Mutations in a minibinder against a DUF5071 protein

The target was a DUF5071 domain-containing protein from Gammaproteobacteria.

Target sequence: MRIIPNSKSDDEACENLSRVTDAEIIPYIYELLEWLQDINWPVAQHVAERLSKLGLELVEPILVVLNGTDEVWKYWIVSHLLYMVNDQVYQSLELKLRRMKSQPTQSEIKEEVYEAVCELLYTQKQV

Starting binder sequence: SLMDDIIYAINKLIEVAKEAGDDEFLEEIVKQAKEILSFAKSLDEDSALDKVEELKAYVESADIDPEIKRQLVVRIHAIKQTLKKFFEAQ

Predicted starting complex, target first:
């Protein structure tokens, strides 16, 4: 059963993703995150929704993206996926997010990643 | 096509704007989105991107639900990225 999209409009993979267990998805988290590089891809919303149900297994793959150089990919992770993840995943990423707010790169500012991080931290502020 | 991607991104913006429940706001969003599309079709990159920033400023200043506003800003960013890909391919 195919769970990794083979095109930006792969409805079969999206349907299969909704039916498989977390254990079946965990080995493919990074590969699935690659389908969030453009939220305009029809599969991206389904992939993000399915990944958001996972636990701490998300943390390291997300950090790989946030530590990388693809600012458009970072923007979609920060502005979409991170609003959907559970509190434990968010809390495990919070140190990195605060670093991105305190020490943004020029590229992160230009590509609006900085403002997306600031908005996320403001919206999810600790009580 | 890359033009189809621009239209898709604009349609997602309009879907979110409808959730604000404000007919005058929706009418202005649709108007500015049509202007962006018109500049893209005429291959006027500078005007298209300038209009995107005007739309963002309009949304940010609007008196609408904060979560809808946030989602609109995300959808405007999506339109900007599809425009950049479209113009890069020209």
């Amino acid at each position: 059963m195919r769970i990794i999209p083979n095109s930006k409009s792969d409805d079969e993979a999206c349907e299969n993703l909704s039916r498989v267990t977390d254990a079946e998805i965990i080995p493919y988290i990074y590969e699935l995150l690659e389908w969030l590089q453009d939220i305009n891809w029809p599969v991206a919303q389904h992939v993000a929704e399915r990944l958001s149900k996972l636990g701490l297994e998300l943390v390291e793959p997300i950090l790989v993206v946030l530590n990388g150089t693809d600012e458009v990919w970072k923007y979609w992770i920060v502005s979409h996926l991170l609003y959907m993840v559970n509190d434990q995943v968010y809390q495990s990423l919070e140190l990195k997010l605060r670093r991105m707010k305190s020490q943004p790169t020029q590229s992160e500012i230009k590509e609006e990643v900085y403002e997306a991080v600031c908005e996320l931290l403001y919206t999810q502020k600790q009580v | 096509s890359l033009m189809d991607d621009i239209i898709y991104a604009i349609n997602k913006l309009i879907e979110v704007a409808k959730e604000a429940g404000d007919d005058e706001f929706l009418e202005e969003i649709v108007k500015q989105a049509k202007e962006i599309l018109s500049f893209a079709k005429s291959l006027d990159e500078d005007s298209a991107l300038d209009k995107v920033e005007e739309l963002k400023a309009y949304v940010e200043s609007a008196d609408i639900d904060p979560e809808i506003k946030r989602q609109l800003v995300v959808r405007i960013h999506a339109i900007k990225q599809t425009l950049k890909k479209f113009f890069e391919a020209q």

The structures and binding outcomes described here were all predicted by computer, not measured.

The first trial made the mutation T82Q in helix 4 of the binder, where Thr82 only grazed target Asn40. The predicted effect was positive, and the variant became the template, the best design so far and the basis for further mutations. Gln82 rested against target Asn40 and hydrogen-bonded to target Asp38, probably because its longer side chain carried an amide beyond the reach of threonine.

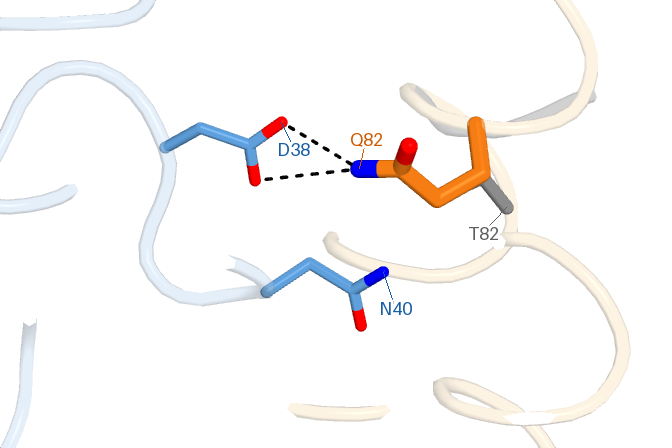
T82Q beside target Asp38 and Asn40, with the old side chain gray, the new one orange and target residues blue. In every panel, a dashed line is a polar contact in that particular model; some don't hold up in repeat predictions, and the text doesn't count them.

Trial 2 combined D5Q/V74M. Binder Asp5 had formed a salt bridge with target Lys8 and a backbone hydrogen bond with target Asn40, while binder Val74 lay against target Trp76. The pair came out far behind in the prediction. Met74 added target His80, but Gln5 had no stable partner, and the binder lost its Tyr8 contact and Gln82 hydrogen bond. These losses probably outweighed the gain.

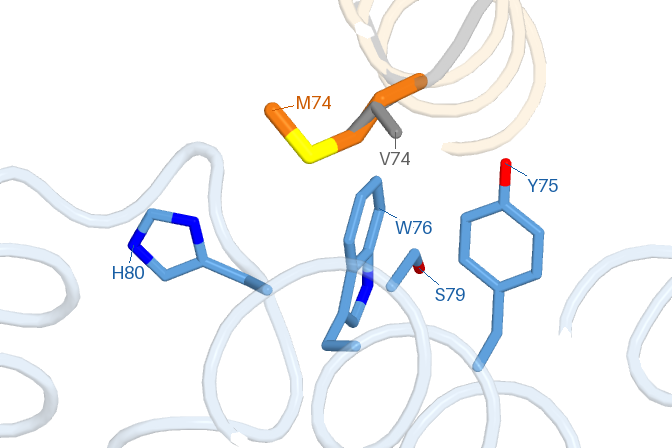
V74M with target Tyr75, Trp76, Ser79 and His80.

In trial 3, A78L/Q82M replaced an alanine touching target Trp76 and the glutamine bonded to target Asp38. This was expected to hurt badly. Leu78 met target Asn40 and Trp76, but Met82 only brushed Asn40. Loss of the amide's hydrogen bond, crowding by leucine, or both could have been responsible.

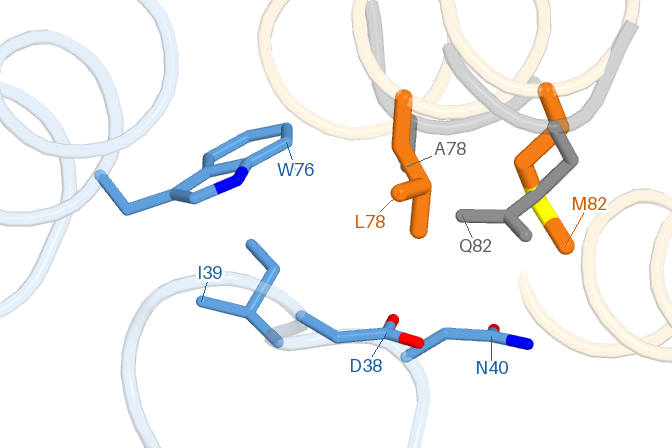
A78L/Q82M with target Asp38, Ile39, Asn40 and Trp76.

Trial 4, Y8R, altered a helix 1 tyrosine lying against target Asn40. The prediction was essentially unchanged, and the template was kept. Arg8 merely skimmed target Asn40 and Pro42, suggesting that the ring had contributed little.

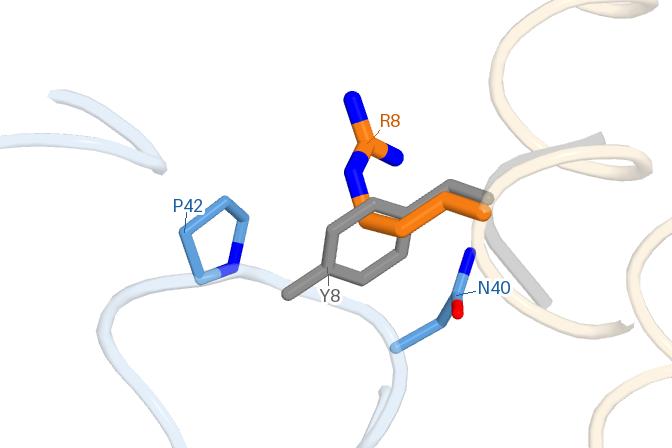
Y8R near target Asn40 and Pro42.

Trial 5 introduced Q81K in helix 4, where the glutamine touched target Val72. The predicted effect was negative. Lys81 exchanged that contact for a salt bridge with target Glu111, which apparently did not make up for the glutamine's fit.

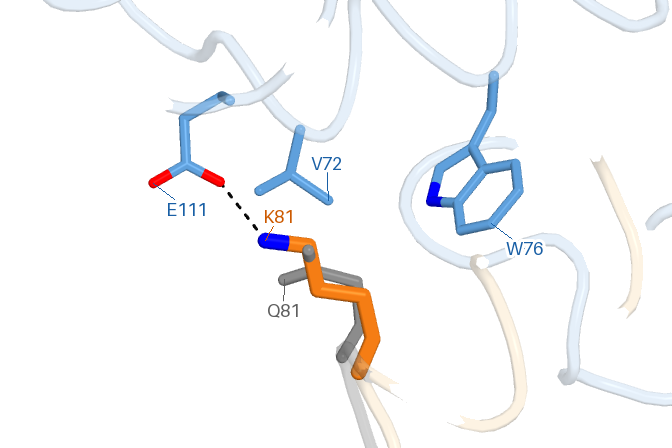
Q81K with target Val72, Trp76 and Glu111.

In trial 6, E53A/Q82E changed a helix 3 glutamate near the like-charged target Glu112, along with the glutamine bonded to target Asp38. The variant came out behind in the prediction. Ala53 made no lasting contact, while Glu82 hydrogen-bonded to target Asn40 but put a negative charge beside Asp38. The new repulsion may have cost more than removing the old one saved.

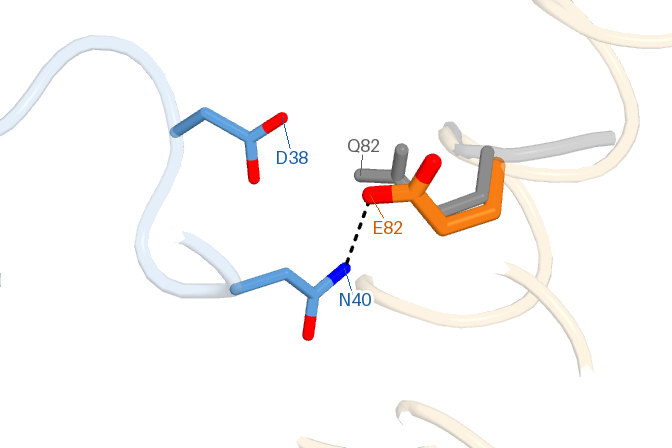
Q82E beside target Asp38 and Asn40.

Trial 7, Q81F, put an aromatic ring in place of the glutamine resting on target Val72. The predicted effect was strongly negative. Phe81 touched target Asp38, Val72 and Trp76, but a rigid nonpolar ring may have suited this partly acidic site poorly.

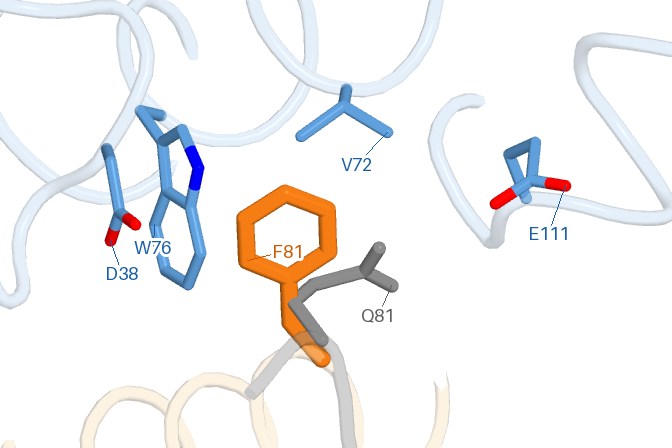
Q81F among target Asp38, Val72, Trp76 and Glu111.

Trial 8 made D5E/R70Y. Binder Asp5 had engaged target Lys8 and Asn40, and Arg70 in helix 4 had hydrogen-bonded to the backbone of target Ser79 while lying along target Tyr83 and Glu119. The mutations were expected to hurt considerably. Glu5 kept the salt bridge and Tyr70 the packing, but each lost its hydrogen bond, a plausible source of the decline.

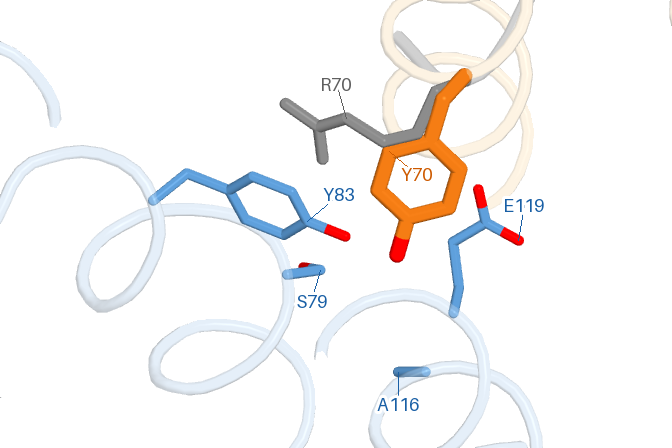
R70Y with target Ser79, Tyr83, Ala116 and Glu119.

In trial 9, V74L/K80N replaced two helix 4 residues, the valine on target Trp76 and a lysine paired with target Glu112. The prediction put this variant behind. Leu74 spread onto target Ile39 and Ser79, but Asn80 found no steady partner. Binder His77 also lost its hydrogen bond to target Glu112, and binder Arg70 left target Glu119. Weaker engagement of these acidic residues was a likely cause.

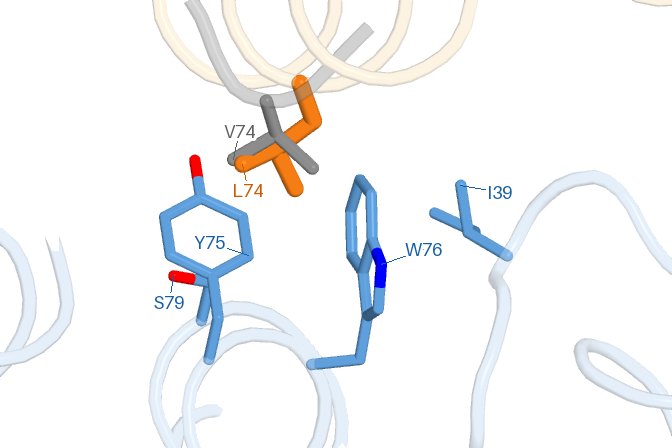
V74L with target Ile39, Tyr75, Trp76 and Ser79.

Trial 10, D5Y/A78V, changed the aspartate paired with target Lys8 and the alanine on target Trp76. The predicted effect was sharply negative. No reliable binding arrangement emerged, so contacts could not explain the result or separate the two mutations.

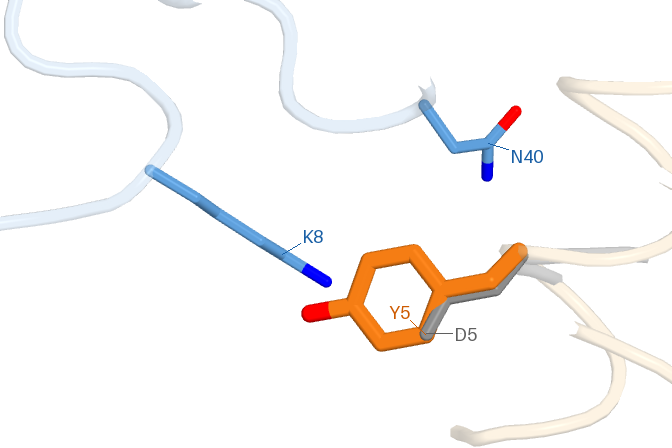
D5Y near target Lys8 and Asn40, with the variant laid onto the earlier design's pose.

Trial 11 made V74W alone, at the valine touching target Trp76. It came out far behind in the prediction. Trp74 contacted target Ile39, Trp76, Ser79 and His80 and bonded to the Ser79 backbone. Binder Arg70 lost its own bond to that backbone and its contact with target Glu119, and binder His77 lost its bond to target Glu112. The bulky ring seemed to gain contacts at its neighbors' expense.

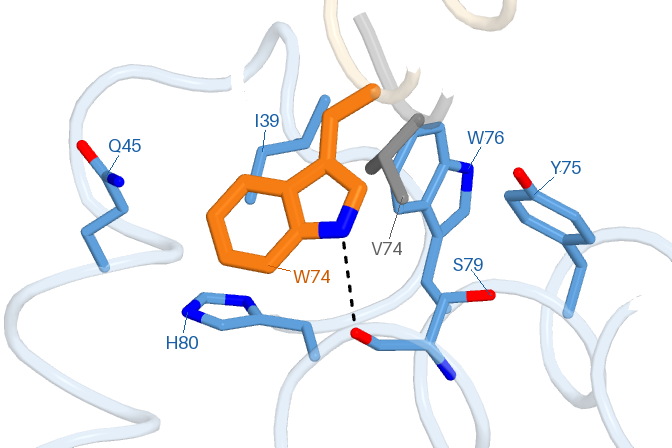
V74W among target Ile39, Gln45, Tyr75, Trp76, Ser79 and His80.

In trial 12, A9E/K56T altered a helix 1 alanine grazing target Asn40 and a helix 3 lysine bridging target Glu112 and Glu115. The pair was expected to hurt severely, and the binder could not be placed with confidence. Both mutations made it more negative, which may have been unfavorable opposite an acidic surface.

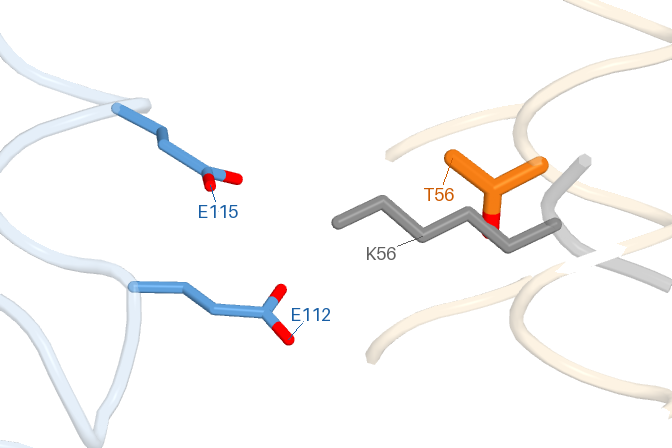
K56T with target Glu112 and Glu115.

Trial 13, V74I/Q81W, enlarged the residues resting on target Trp76 and Val72, respectively. The prediction left it far behind the template. Ile74 added target Ile39, Ser79 and His80, Trp81 stayed on target Val72, and binder Arg70 again left target Glu119. Excess bulk at either position could have disturbed the seating of helix 4.

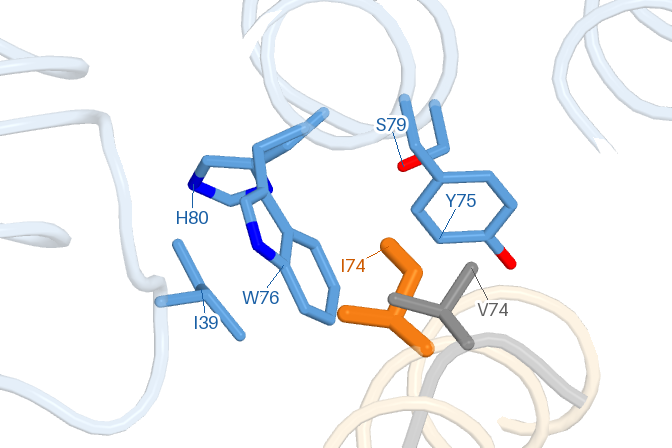
V74I with target Ile39, Tyr75, Trp76, Ser79 and His80.

Trial 14 combined H77K/A78V. Binder His77 had lain against target Tyr75, Trp76 and Glu112, hydrogen-bonding to the last, and binder Ala78 had touched Trp76. The variant came out ahead in the prediction and became the template. Lys77 kept both aromatic contacts, formed salt bridges with target Glu111 and Glu112, and bonded to the Glu111 backbone. Val78 reached target Ile39, Asn40 and Trp76, and that tryptophan gained contact with binder Gln81 while losing binder Val74. Lysine plausibly suited the site by laying its hydrocarbon stem on the rings and its charged tip by the acids. Neither mutation was tested alone, however, and A78V had also been part of the unfavorable pair in trial 10.

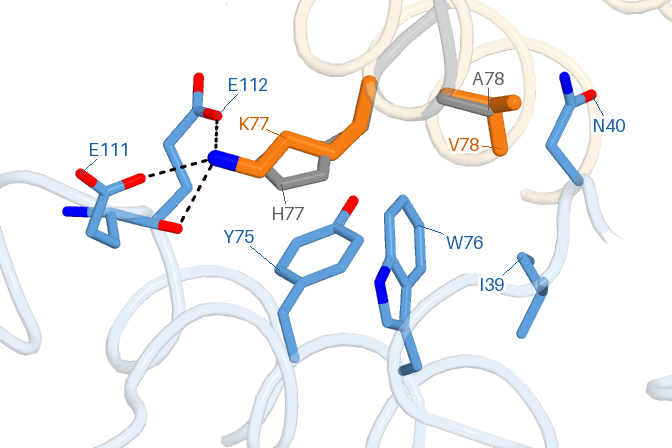
H77K/A78V with target Ile39, Asn40, Tyr75, Trp76, Glu111 and Glu112.

Trial 15 made E27G in helix 2, at a residue with no stable target contact. The predicted effect was negative. Gly27 made none either, so contacts gave no explanation, though glycine's flexibility may have weakened the helix.

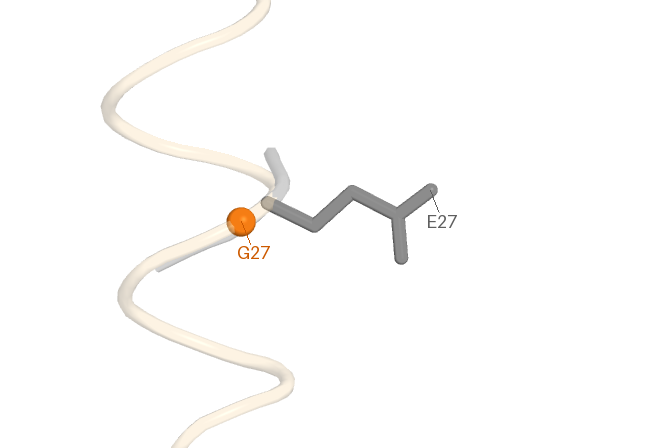
E27G, with no target residue close enough to draw.

In trial 16, L13A/E35Q changed residues in helices 1 and 2, neither in steady touch with the target. This was expected to hurt greatly. The replacements also stayed out of contact; shortening the leucine might have loosened the binder's own packing, but its share was not isolated.

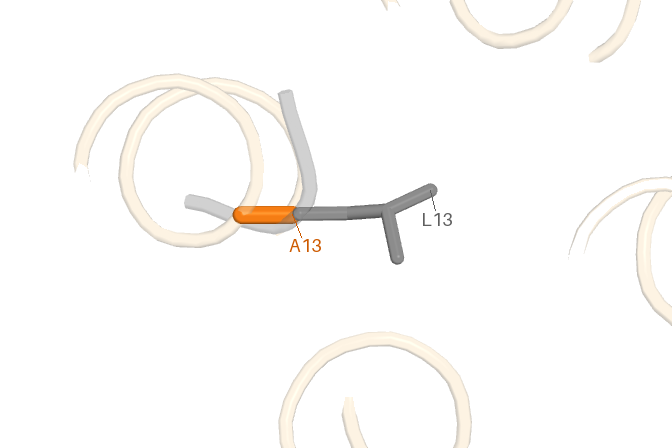
L13A, with no target residue near enough to show.

Trial 17, Q81V, replaced the glutamine that now lay against target Val72 and Trp76. It came out behind in the prediction. Val81 touched the same residues, leaving the difference unexplained by contacts, although glutamine's flexibility and neutral polar end may have mattered.

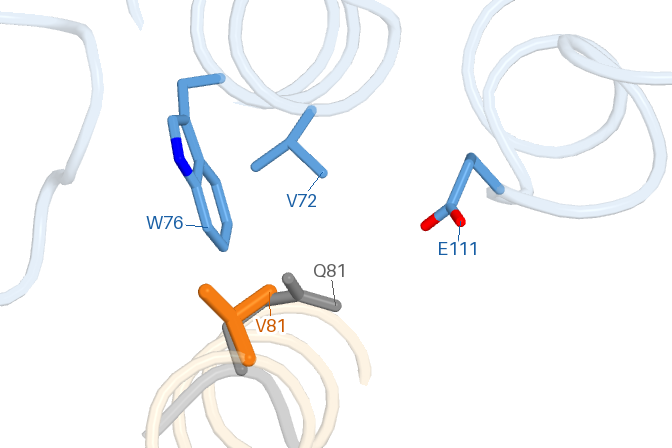
Q81V with target Val72, Trp76 and Glu111.

Trial 18 introduced A9I where the alanine lightly touched target Asn40. The predicted effect was strongly negative, and no dependable pose was found. Together with trial 12, this suggested little room for a larger side chain.

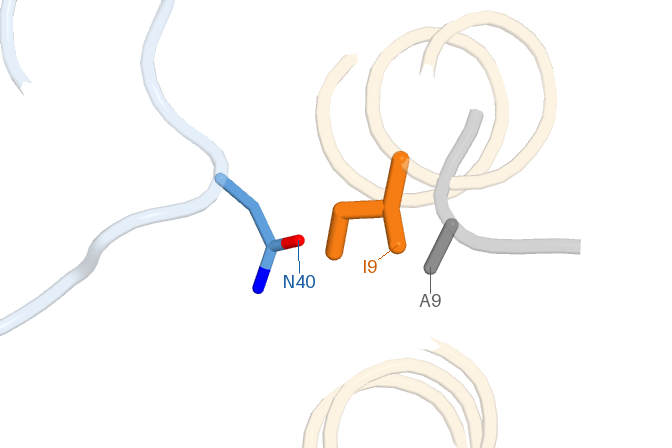
A9I near target Asn40.

In trial 19, Q82S shortened the residue engaging target Asp38 and Asn40. The mutation was expected to hurt. Ser82 only brushed Asn40 and, like the original threonine, was probably too short to bond with Asp38.

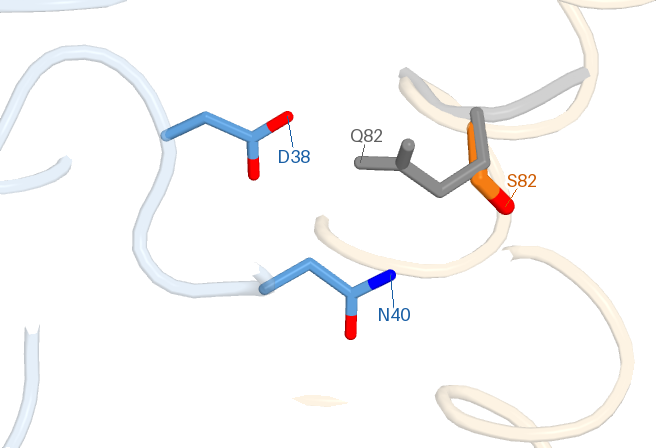
Q82S beside target Asp38 and Asn40.

The best design overall was the template from trial 14, carrying H77K/A78V/T82Q. It came out far ahead of the starting binder in the prediction, with a confidently modelled interface.

Final binder sequence: SLMDDIIYAINKLIEVAKEAGDDEFLEEIVKQAKEILSFAKSLDEDSALDKVEELKAYVESADIDPEIKRQLVVRIKVIKQQLKKFFEAQ

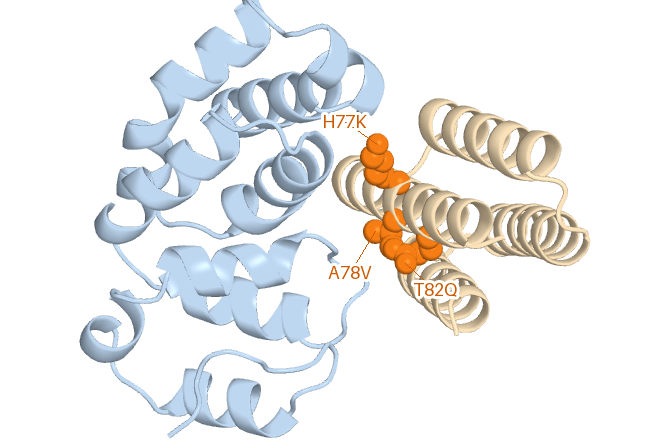
The whole final complex, with the target pale blue, the binder pale orange and the side chains changed by H77K/A78V/T82Q as orange spheres.

The predictions favored a binder whose helix 4 covered target Tyr75 and Trp76 and reached the polar groups around them. At binder position 82 they preferred a long, neutral hydrogen-bond donor, glutamine, facing target Asp38 and Asn40. Lysine at 77 and valine at 78 were favored as a pair, offering positive charge to target Glu111 and Glu112 and compact packing by target Ile39 and Trp76. Glutamine at 81 fared better than charged, aromatic or branched replacements. The best design also retained Arg70 against the target Ser79 backbone, Lys56 by target Glu112 and Glu115, Lys85 by target Asp38, and Asp5 by target Asn40, although their separate contributions were not established.

The predictions argued against enlarging binder Val74 or Ala9, placing a short or acidic residue at 82, and removing positive charges opposite the target's acidic patch, with some of that evidence coming from paired mutations. They also disfavored mutations likely to weaken the binder's helices away from the interface. Added bulk often brought new contacts, but the favored designs were those in which close packing came with well-placed hydrogen bonds and complementary charges.